# Tuning a helical minibinder against an RNA 2',3'-cyclic phosphodiesterase

The surface this binder covered on its target, an RNA 2',3'-cyclic phosphodiesterase from the Parcubacteria group, was built around strands bearing aromatic side chains and several arginines, with helices and a lysine- and glycine-rich loop at its edges. The binder was a 63-residue chain with two helices. Every structure and effect described here was computed by prediction, and none was measured.

Target sequence: MQRRIFIAINLSENAKKELQKYQREWVDLPVRLTKKDNLHFTILFIGYVNDERMVEVCRNIREIAKKHQPFELNFNKICFGPPGKSPRLIWLEGEKSEELVSLKRDIEKIMIVKENDEHVLADIERELKIFIPHITLARIRQIEWKKIAASPLINKKVSIIVQVSGFEVMESELKKGGVEYTILESAALTG

Starting binder sequence: MFTAYEYELIFWLQEQTLAAEILYEWIKEHGGGGDKKEFRKLYRALEDAEEDFLDALEDVKEQ

The predicted pose of the binder on its target:
Amino acid sequence: MQRRIFIAINLSENAKKELQKYQREWVDLPVRLTKKDNLHFTILFIGYVNDERMVEVCRNIREIAKKHQPFELNFNKICFGPPGKSPRLIWLEGEKSEELVSLKRDIEKIMIVKENDEHVLADIERELKIFIPHITLARIRQIEWKKIAASPLINKKVSIIVQVSGFEVMESELKKGGVEYTILESAALTG
Amino acid sequence: MFTAYEYELIFWLQEQTLAAEILYEWIKEHGGGGDKKEFRKLYRALEDAEEDFLDALEDVKEQ
Repeated sequence: MQRRIFIAINLSENAKKELQKYQREWVDLPVRLTKKDNLHFTILFIGYVNDERMVEVCRNIREIAKKHQPFELNFNKICFGPPGKSPRLIWLEGEKSEELVSLKRDIEKIMIVKENDEHVLADIERELKIFIPHITLARIRQIEWKKIAASPLINKKVSIIVQVSGFEVMESELKKGGVEYTILESAALTG
Repeated sequence: MFTAYEYELIFWLQEQTLAAEILYEWIKEHGGGGDKKEFRKLYRALEDAEEDFLDALEDVKEQ
């Protein structure tokens, strides 16, 4: 049996509701709004794993979680992303966090580095140097976006604090009714 | 070995493949005579998955 998984930090119900208030401003724009249940921060996409690998993943994330203390993430801006001439996303952007970088490093090392591969390790460190957390609030429908008479400017200061007390292994299933996410494992930060 | 960006690209490629399979099986079952609202829902899901894949592809290209 194969499960399609990713590792994420889920948001509180209050944070999701606050983000939905901002999303309502865009209901008439040609965007695909992120559903409330999909408002999360993805640490690492993994993809299909078999049952043996799934057991290993769950064991590894529990061990990693024991080495990290709870921390806060500060998200301070809603803007287009990624940077460039043609925006693809509207996202909630956070501040750099050494605590998040440390957690993400440990997860990536155990999950995607095999046989101590120095090239993959170097790639991880290079990306982490510039890593800024973000949460996608909407995806821009590119063809329709080019047809609107006046492109809106989206650059808003906000203050959304996310308490990170744990992280989850999520399963993704696409059914006729849409994507369904379920929590397969939660790991509490007890460092 | 894949980077974290390439793992994300593959993840969305898988999503796109699944959406296409769901639509294809629906078409096989209904021929040309199925419910148009259901058909529209399924091709929008494929469209959404293509957008997510293309976003991930742009991120990989910028590396």

In the starting model, binder helix 1 lay across target R4, F6 and F45, while helix 2 turned acidic side chains toward target R32, R88, R139 and R141. All substitutions were in the binder. Each round was built on and compared with the reference, meaning the best design up to that point.

## Round 1: F11->Y and D55->N

The F11->Y and D55->N substitutions enhanced predicted affinity for the target, and both entered the reference. On helix 1, Y11 kept the backbone hydrogen bond to target R4 and the packing against R4, F6 and F45, trading contact with target G47 for a hydrogen bond to S172. On helix 2, neutral N55 hydrogen-bonded to target R88, giving up the aspartate's salt bridge. This comparison alone could not divide the credit.

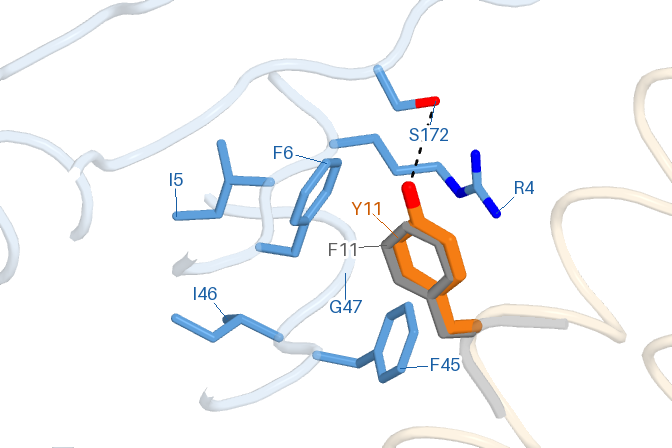
F11->Y, with the old side chain in gray, the new one in orange, and target residues including R4, F6, F45 and S172 in blue. Each close-up shows one of several predicted models, with close polar atoms joined by dashes; a bond that most other predictions lack is treated as absent in the text.

## Round 2: L9->A, Y11->F and I22->K

With L9->A, Y11->F and I22->K, the modelled complex seemed more loosely bound, so the reference stayed. Position 9 had no lasting target contact either way, and F11 lacked the hydroxyl that reached target S172. I22 had rested against target L174, K175 and K176, which K22 only grazed, and binder L18 and L42 lost packing too. A positive charge beside the target's lysines was a plausible cause.

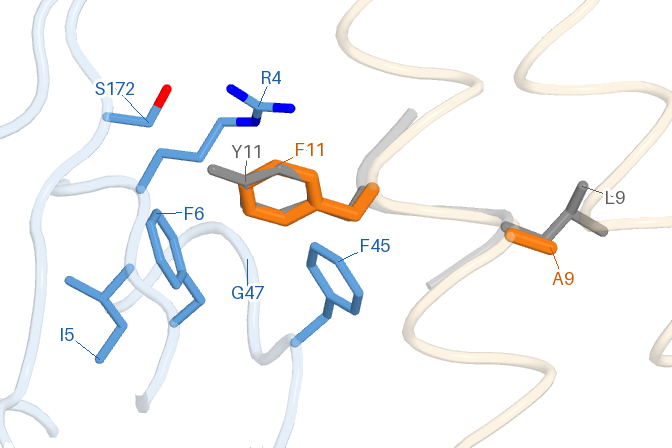
Y11->F and L9->A, shown with target R4, F6, F45 and S172.

## Round 3: A45->Q

Against the target, A45->Q made for a better predicted binder and was carried forward. This helix 2 alanine had made no consistent contact. Glutamine reached target L174 and hydrogen-bonded to the backbone of target K175 and G178. The gain belonged to this substitution alone, probably because a long, neutral amide could satisfy exposed loop backbone without adding charge.

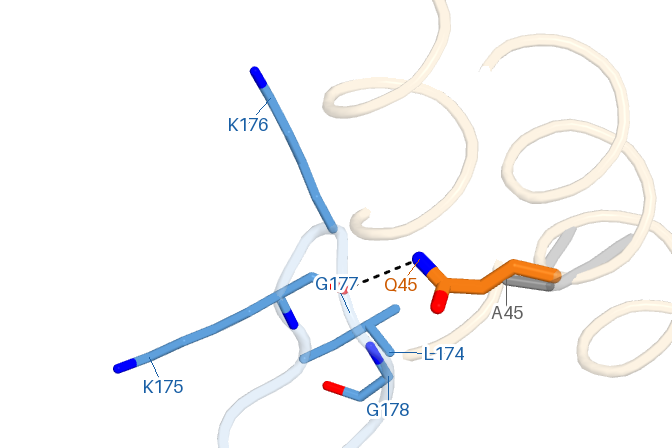
A45->Q beside the target segment from L174 to G178.

## Round 4: Y11->F

The Y11->F variant of the binder roughly kept its predicted affinity, and the reference retained tyrosine. Phenylalanine lost the hydrogen bond to target S172 but preserved packing against target R4, F6 and F45 and regained G47. The hydroxyl therefore looked dispensable, which suggested that D55->N had been the useful part of round 1.

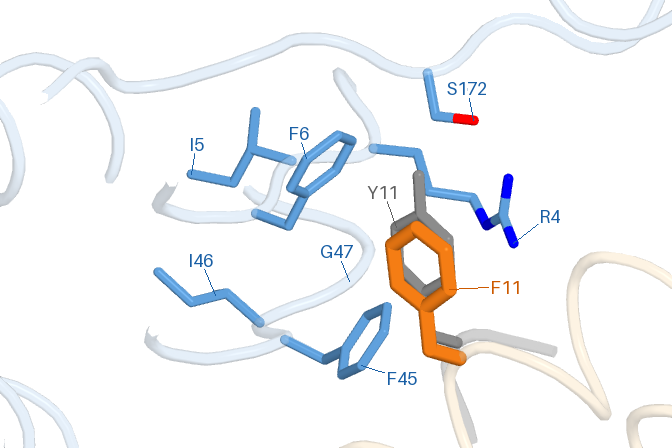
Y11->F among target R4, F6, F45, G47 and S172.

## Round 5: Y5->K, Y11->L and D52->P

Together, Y5->K, Y11->L and D52->P were predicted to weaken the complex greatly, and none was kept. In the reference, Y5 touched target E127, Y11 lay against target F6 and F45, and D52 formed salt bridges with target R32 and R139. The variant could not be placed reliably, leaving its contacts unknown. Losing the ring at 11 and putting proline, a helix breaker, into helix 2 were both reasonable suspects.

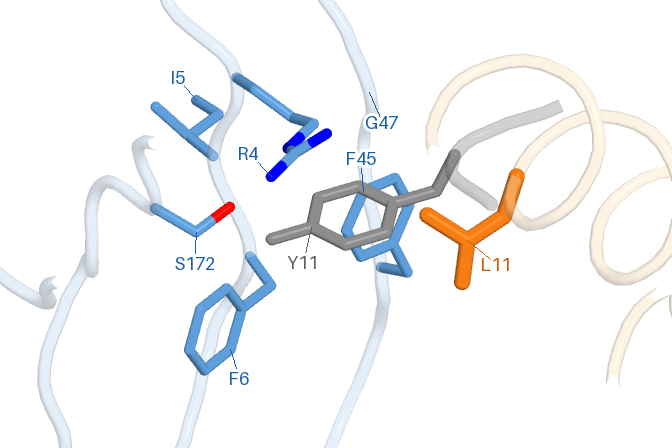
Y11->L, shown with target R4, F6, F45 and S172.

## Round 6: E15->P and A19->R

In the presence of E15->P and A19->R, predicted binding appeared sharply diminished, and the reference stood. E15 had formed a salt bridge with target R4 and packed against target L174, which A19 just brushed. No trustworthy binding arrangement emerged. Proline removed the acid and may have distorted helix 1, while arginine may have been too bulky or too positive for this spot.

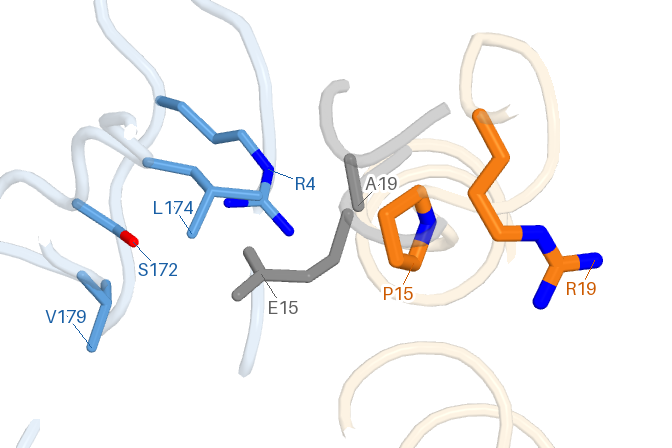
E15->P and A19->R laid onto the reference pose, near target R4, S172, L174 and V179.

## Round 7: Y11->I, E38->Q and D59->E

The Y11->I, E38->Q and D59->E substitutions greatly reduced predicted affinity and were dropped. E38 had only skimmed target K176, and D59 had paired with target R88. The variant's placement was too uncertain to read new contacts. Since those helix 2 changes were chemically mild, the likelier problem was branched isoleucine replacing the flat ring against target F6 and F45.

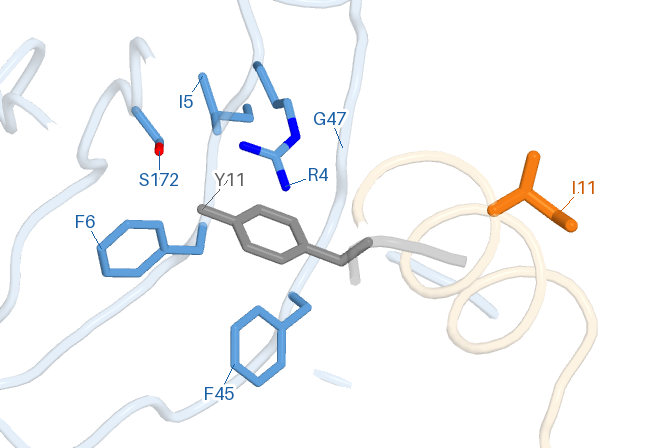
Y11->I laid onto the reference pose, among target R4, F6, F45 and S172.

## Round 8: L18->F and I22->E

With L18->F and I22->E, the complex seemed more loosely bound in the model, and neither was retained. L18 had contacted target R4 and L174, whereas F18 lay against L174 and K175. E22 kept target K176 but lost L174 and K175, and binder Q14, L42 and Q45 also shed packing. A charge complementary to the target's lysines may have been a poor trade for isoleucine's nonpolar surface, though F18 could also have been responsible.

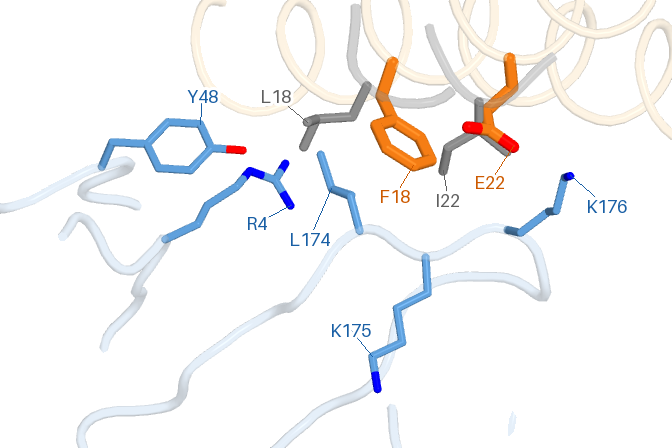
L18->F and I22->E with target R4, Y48, L174, K175 and K176.

## Round 9: Y11->N, I22->L and E29->Y

Y11->N, I22->L and E29->Y made for a far worse predicted binder, leaving the reference unchanged. N11 hydrogen-bonded to target R4 and touched F45, but no longer packed against R4 or F6. Both L22 and Y29 lost touch with target K176, and binder W12 came away from target F45. Polar bonding at position 11 apparently could not replace the ring, although the other substitutions may have added to the loss.

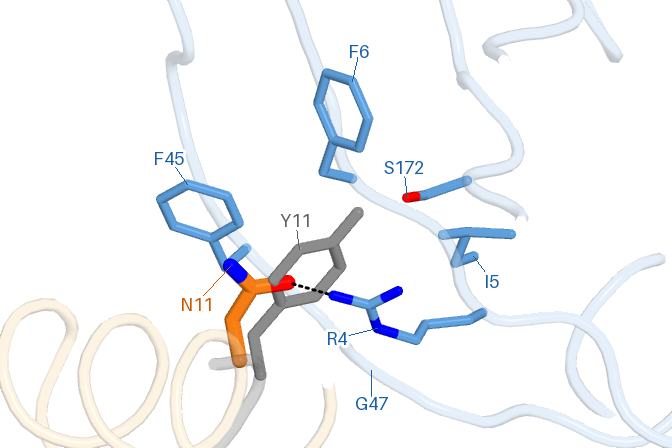
Y11->N among target R4, F6, F45 and S172.

## Round 10: L18->E, E51->D and D52->A

The variant carrying L18->E, E51->D and D52->A lost predicted affinity and was set aside. E18 gained a salt bridge to target R4 and a hydrogen bond to target Y48. On helix 2, the shorter D51 kept target R32 but lost R141, and A52 gave up the bridges to target R32 and R139. Thinning this acidic patch may have outweighed the gains, even with binder E47 picking up target R141.

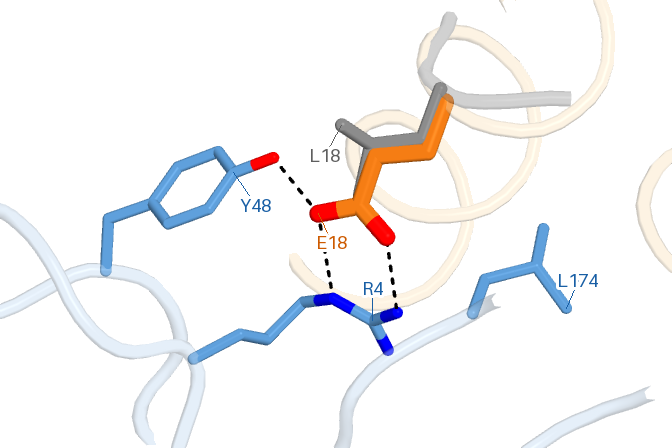
L18->E beside target R4, Y48 and L174.

## Round 11: Y11->F and E62->D

Y11->F and E62->D were predicted to leave the complex essentially unchanged, so the reference stayed. F11 again exchanged the bond to target S172 for contact with G47. Near the end of helix 2, D62 formed a salt bridge with target K85 where E62 had paired with target R88, apparently an even trade.

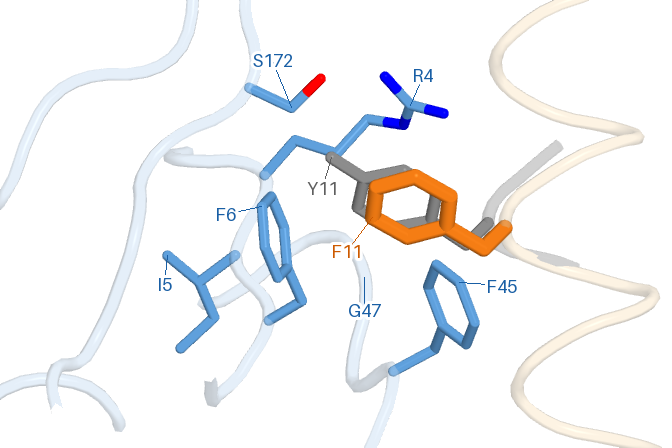
Y11->F with target R4, F6, F45, G47 and S172.

## Round 12: M1->A, Y5->I and L18->F

In the presence of M1->A, Y5->I and L18->F, computed binding appeared diminished, and all were discarded. A1 lost methionine's packing against target K114, and I5 lost tyrosine's contact with target E127. F18 kept target L174 but exchanged R4 for Y48. Both variants containing F18 had now fared worse, but neither isolated it, and the lost N-terminal contacts offered an equally good explanation here.

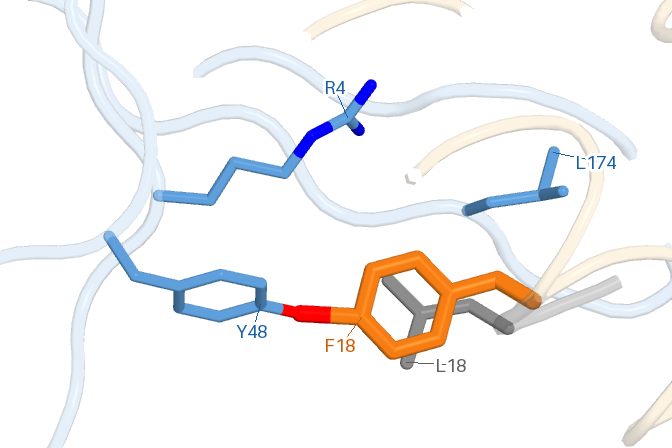
L18->F near target R4, Y48 and L174.

## Round 13: E8->W, Q14->E and Q45->W

The E8->W, Q14->E and Q45->W substitutions severely reduced predicted affinity and were not adopted. E8 had rested on target F45, and Q14 on target R4 and Y48. The model found no dependable placement for the variant. Tryptophan at 45 probably could not reproduce glutamine's bonds to the backbone of target K175 and G178, and either new ring might have crowded the interface.

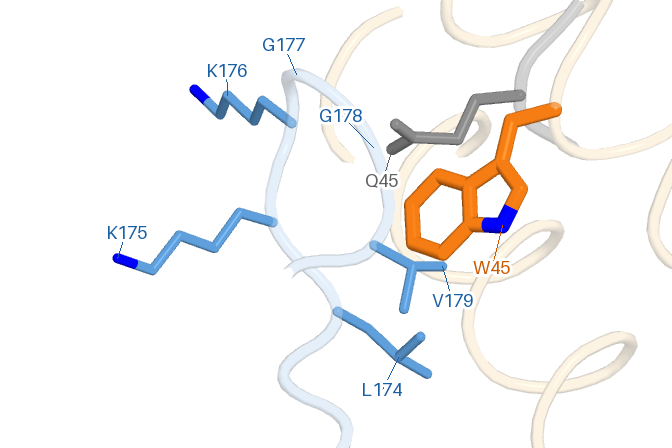
Q45->W beside the target segment from L174 to V179.

## Round 14: Y11->L

With Y11->L alone, the modelled complex seemed far more loosely bound, and tyrosine stayed. Without the ring that had met target R4, F6 and F45, the binder could no longer be positioned with confidence. Phenylalanine had been tolerated, while every variant with leucine, isoleucine or asparagine here fell steeply. The site thus seemed to need a broad aromatic face, beyond simple hydrophobicity. This substitution was also enough to account for round 5, leaving the cost of its companions unknown.

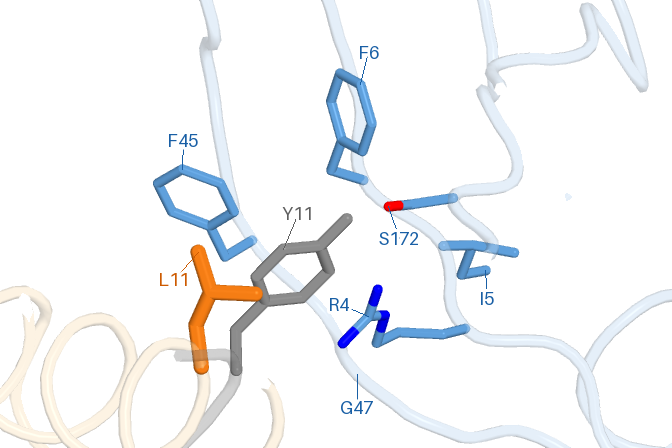
Y11->L with target R4, F6, F45, G47 and S172.

## Round 15: L9->A, Y11->F and W12->R

Against the target, L9->A, Y11->F and W12->R made for a better predicted binder, which became the reference. A9 had no regular target contact, and F11 packed against target R4, F6, F45, G47 and S172. R12 kept tryptophan's contact with target F45, although it brought a like charge near target R139. Binder Y7 gained target I46, while binder E15 lost packing.

The contacts did not clearly explain the gain. Y11->F had been neutral alone, which pointed toward W12->R, L9->A or the combination. Arginine can lie favorably against an aromatic ring and alanine suits a helix, but neither effect was isolated.

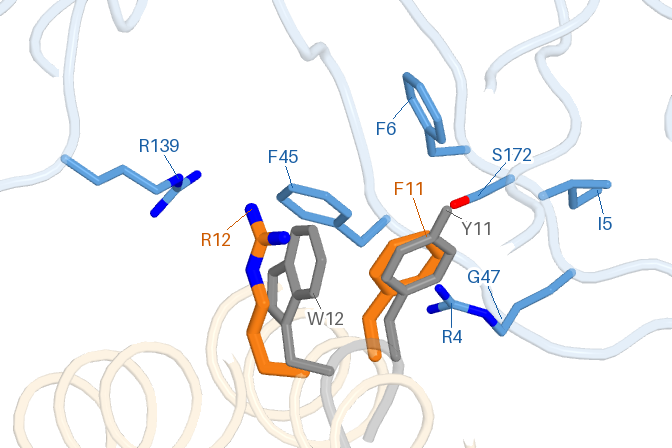
Y11->F and W12->R with target R4, F6, F45, R139 and S172.

## Round 16: N55->E

The N55->E variant lost predicted affinity, so asparagine remained. In the current reference, N55 lay against target R88 and hydrogen-bonded to target Q142. Glutamate held on to R88 and added a salt bridge to target R139, but both it and binder E51 lost hydrogen bonding to Q142. As in round 1, a neutral amide seemed to suit this position better than an acid, despite the target's nearby arginines.

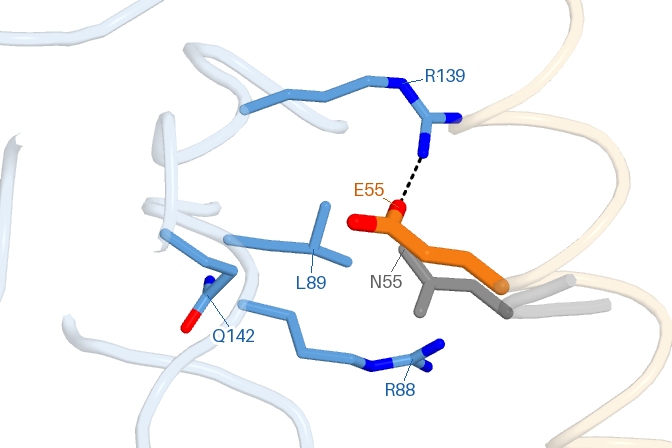
N55->E among target R88, L89, R139 and Q142.

## Round 17: A4->I

A4->I was predicted to leave the complex about as strong as before and was not carried forward. At the start of helix 1, alanine had made only glancing contact with target L44, E108, I112 and E127. Isoleucine packed against E108 and E127, and binder Y5 gained a hydrogen bond to the latter. Nonpolar bulk against charged side chains presumably offered little net benefit.

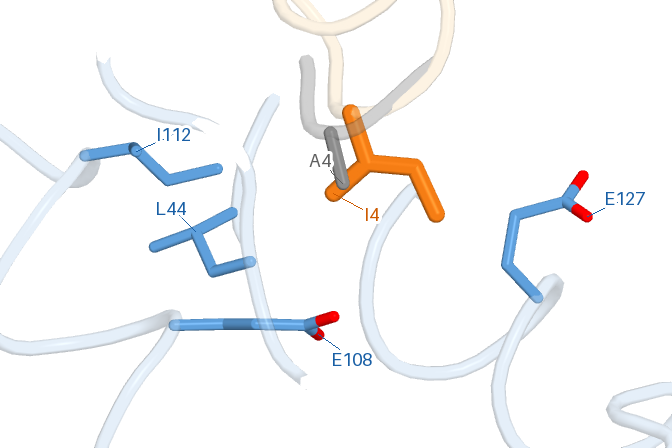
A4->I near target L44, E108, I112 and E127.

## Round 18: Y7->Q, I22->K and E51->D

In the presence of Y7->Q, I22->K and E51->D, predicted binding appeared greatly diminished, and the reference held. Q7 scarcely reached target I46 and I112, where tyrosine had packed. K22 kept target L174 but lost K175 and K176, and D51 exchanged hydrogen bonds with target Q142 for a salt bridge to target R32. I22->K and E51->D had each appeared in a weaker variant before, so the damage may have been shared.

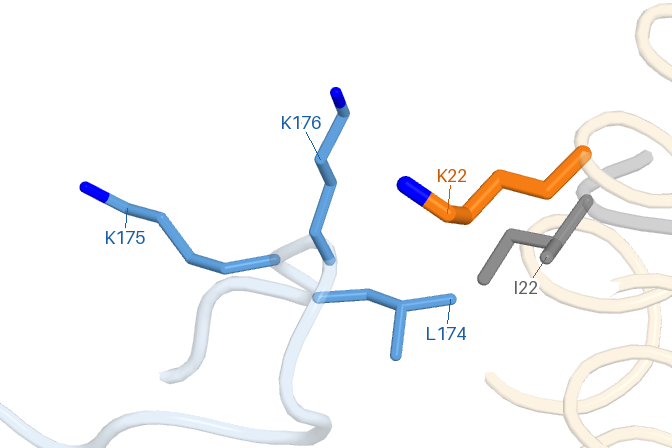
I22->K beside target L174, K175 and K176.

## What the predictions favor

The best design was the round 15 variant, with far better predicted binding than the start. It differed from the start by L9->A, W12->R, A45->Q and D55->N, position 11 having returned to phenylalanine.

Final binder sequence: MFTAYEYEAIFRLQEQTLAAEILYEWIKEHGGGGDKKEFRKLYRQLEDAEEDFLNALEDVKEQ

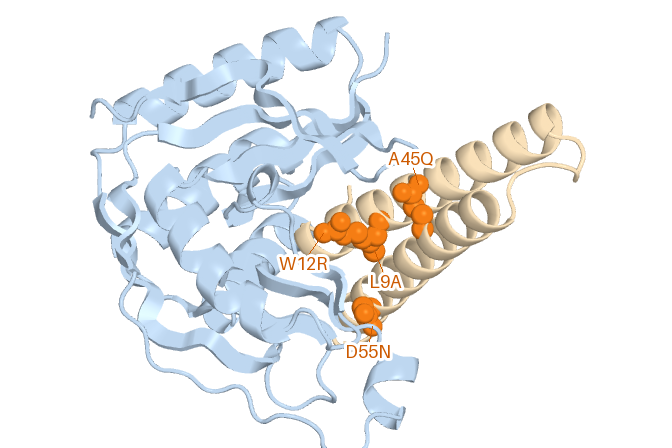
The whole final complex, with the target in pale blue, the binder in pale orange and the side chains that differ from the start as orange spheres.

Most clearly, the predictions favored phenylalanine or tyrosine at binder position 11, against target R4, F6 and F45. Single substitutions also supported glutamine at 45, bonding to the backbone of target K175 and G178, and asparagine over glutamate at 55, near target R88 and Q142.

Grouped substitutions gave softer support for tyrosine at binder position 7, aliphatic side chains at 18 and 22 against target L174, and keeping binder E15, E51 and D52 opposite their polar partners. Binder A9 and R12 were favored as part of a set.

The predictions argued against a nonaromatic residue at 11 and, less firmly, against prolines within the helices, either charge at 22, and tryptophan at 8 or 45. An added salt bridge did not reliably improve predicted binding, even on this arginine-rich surface.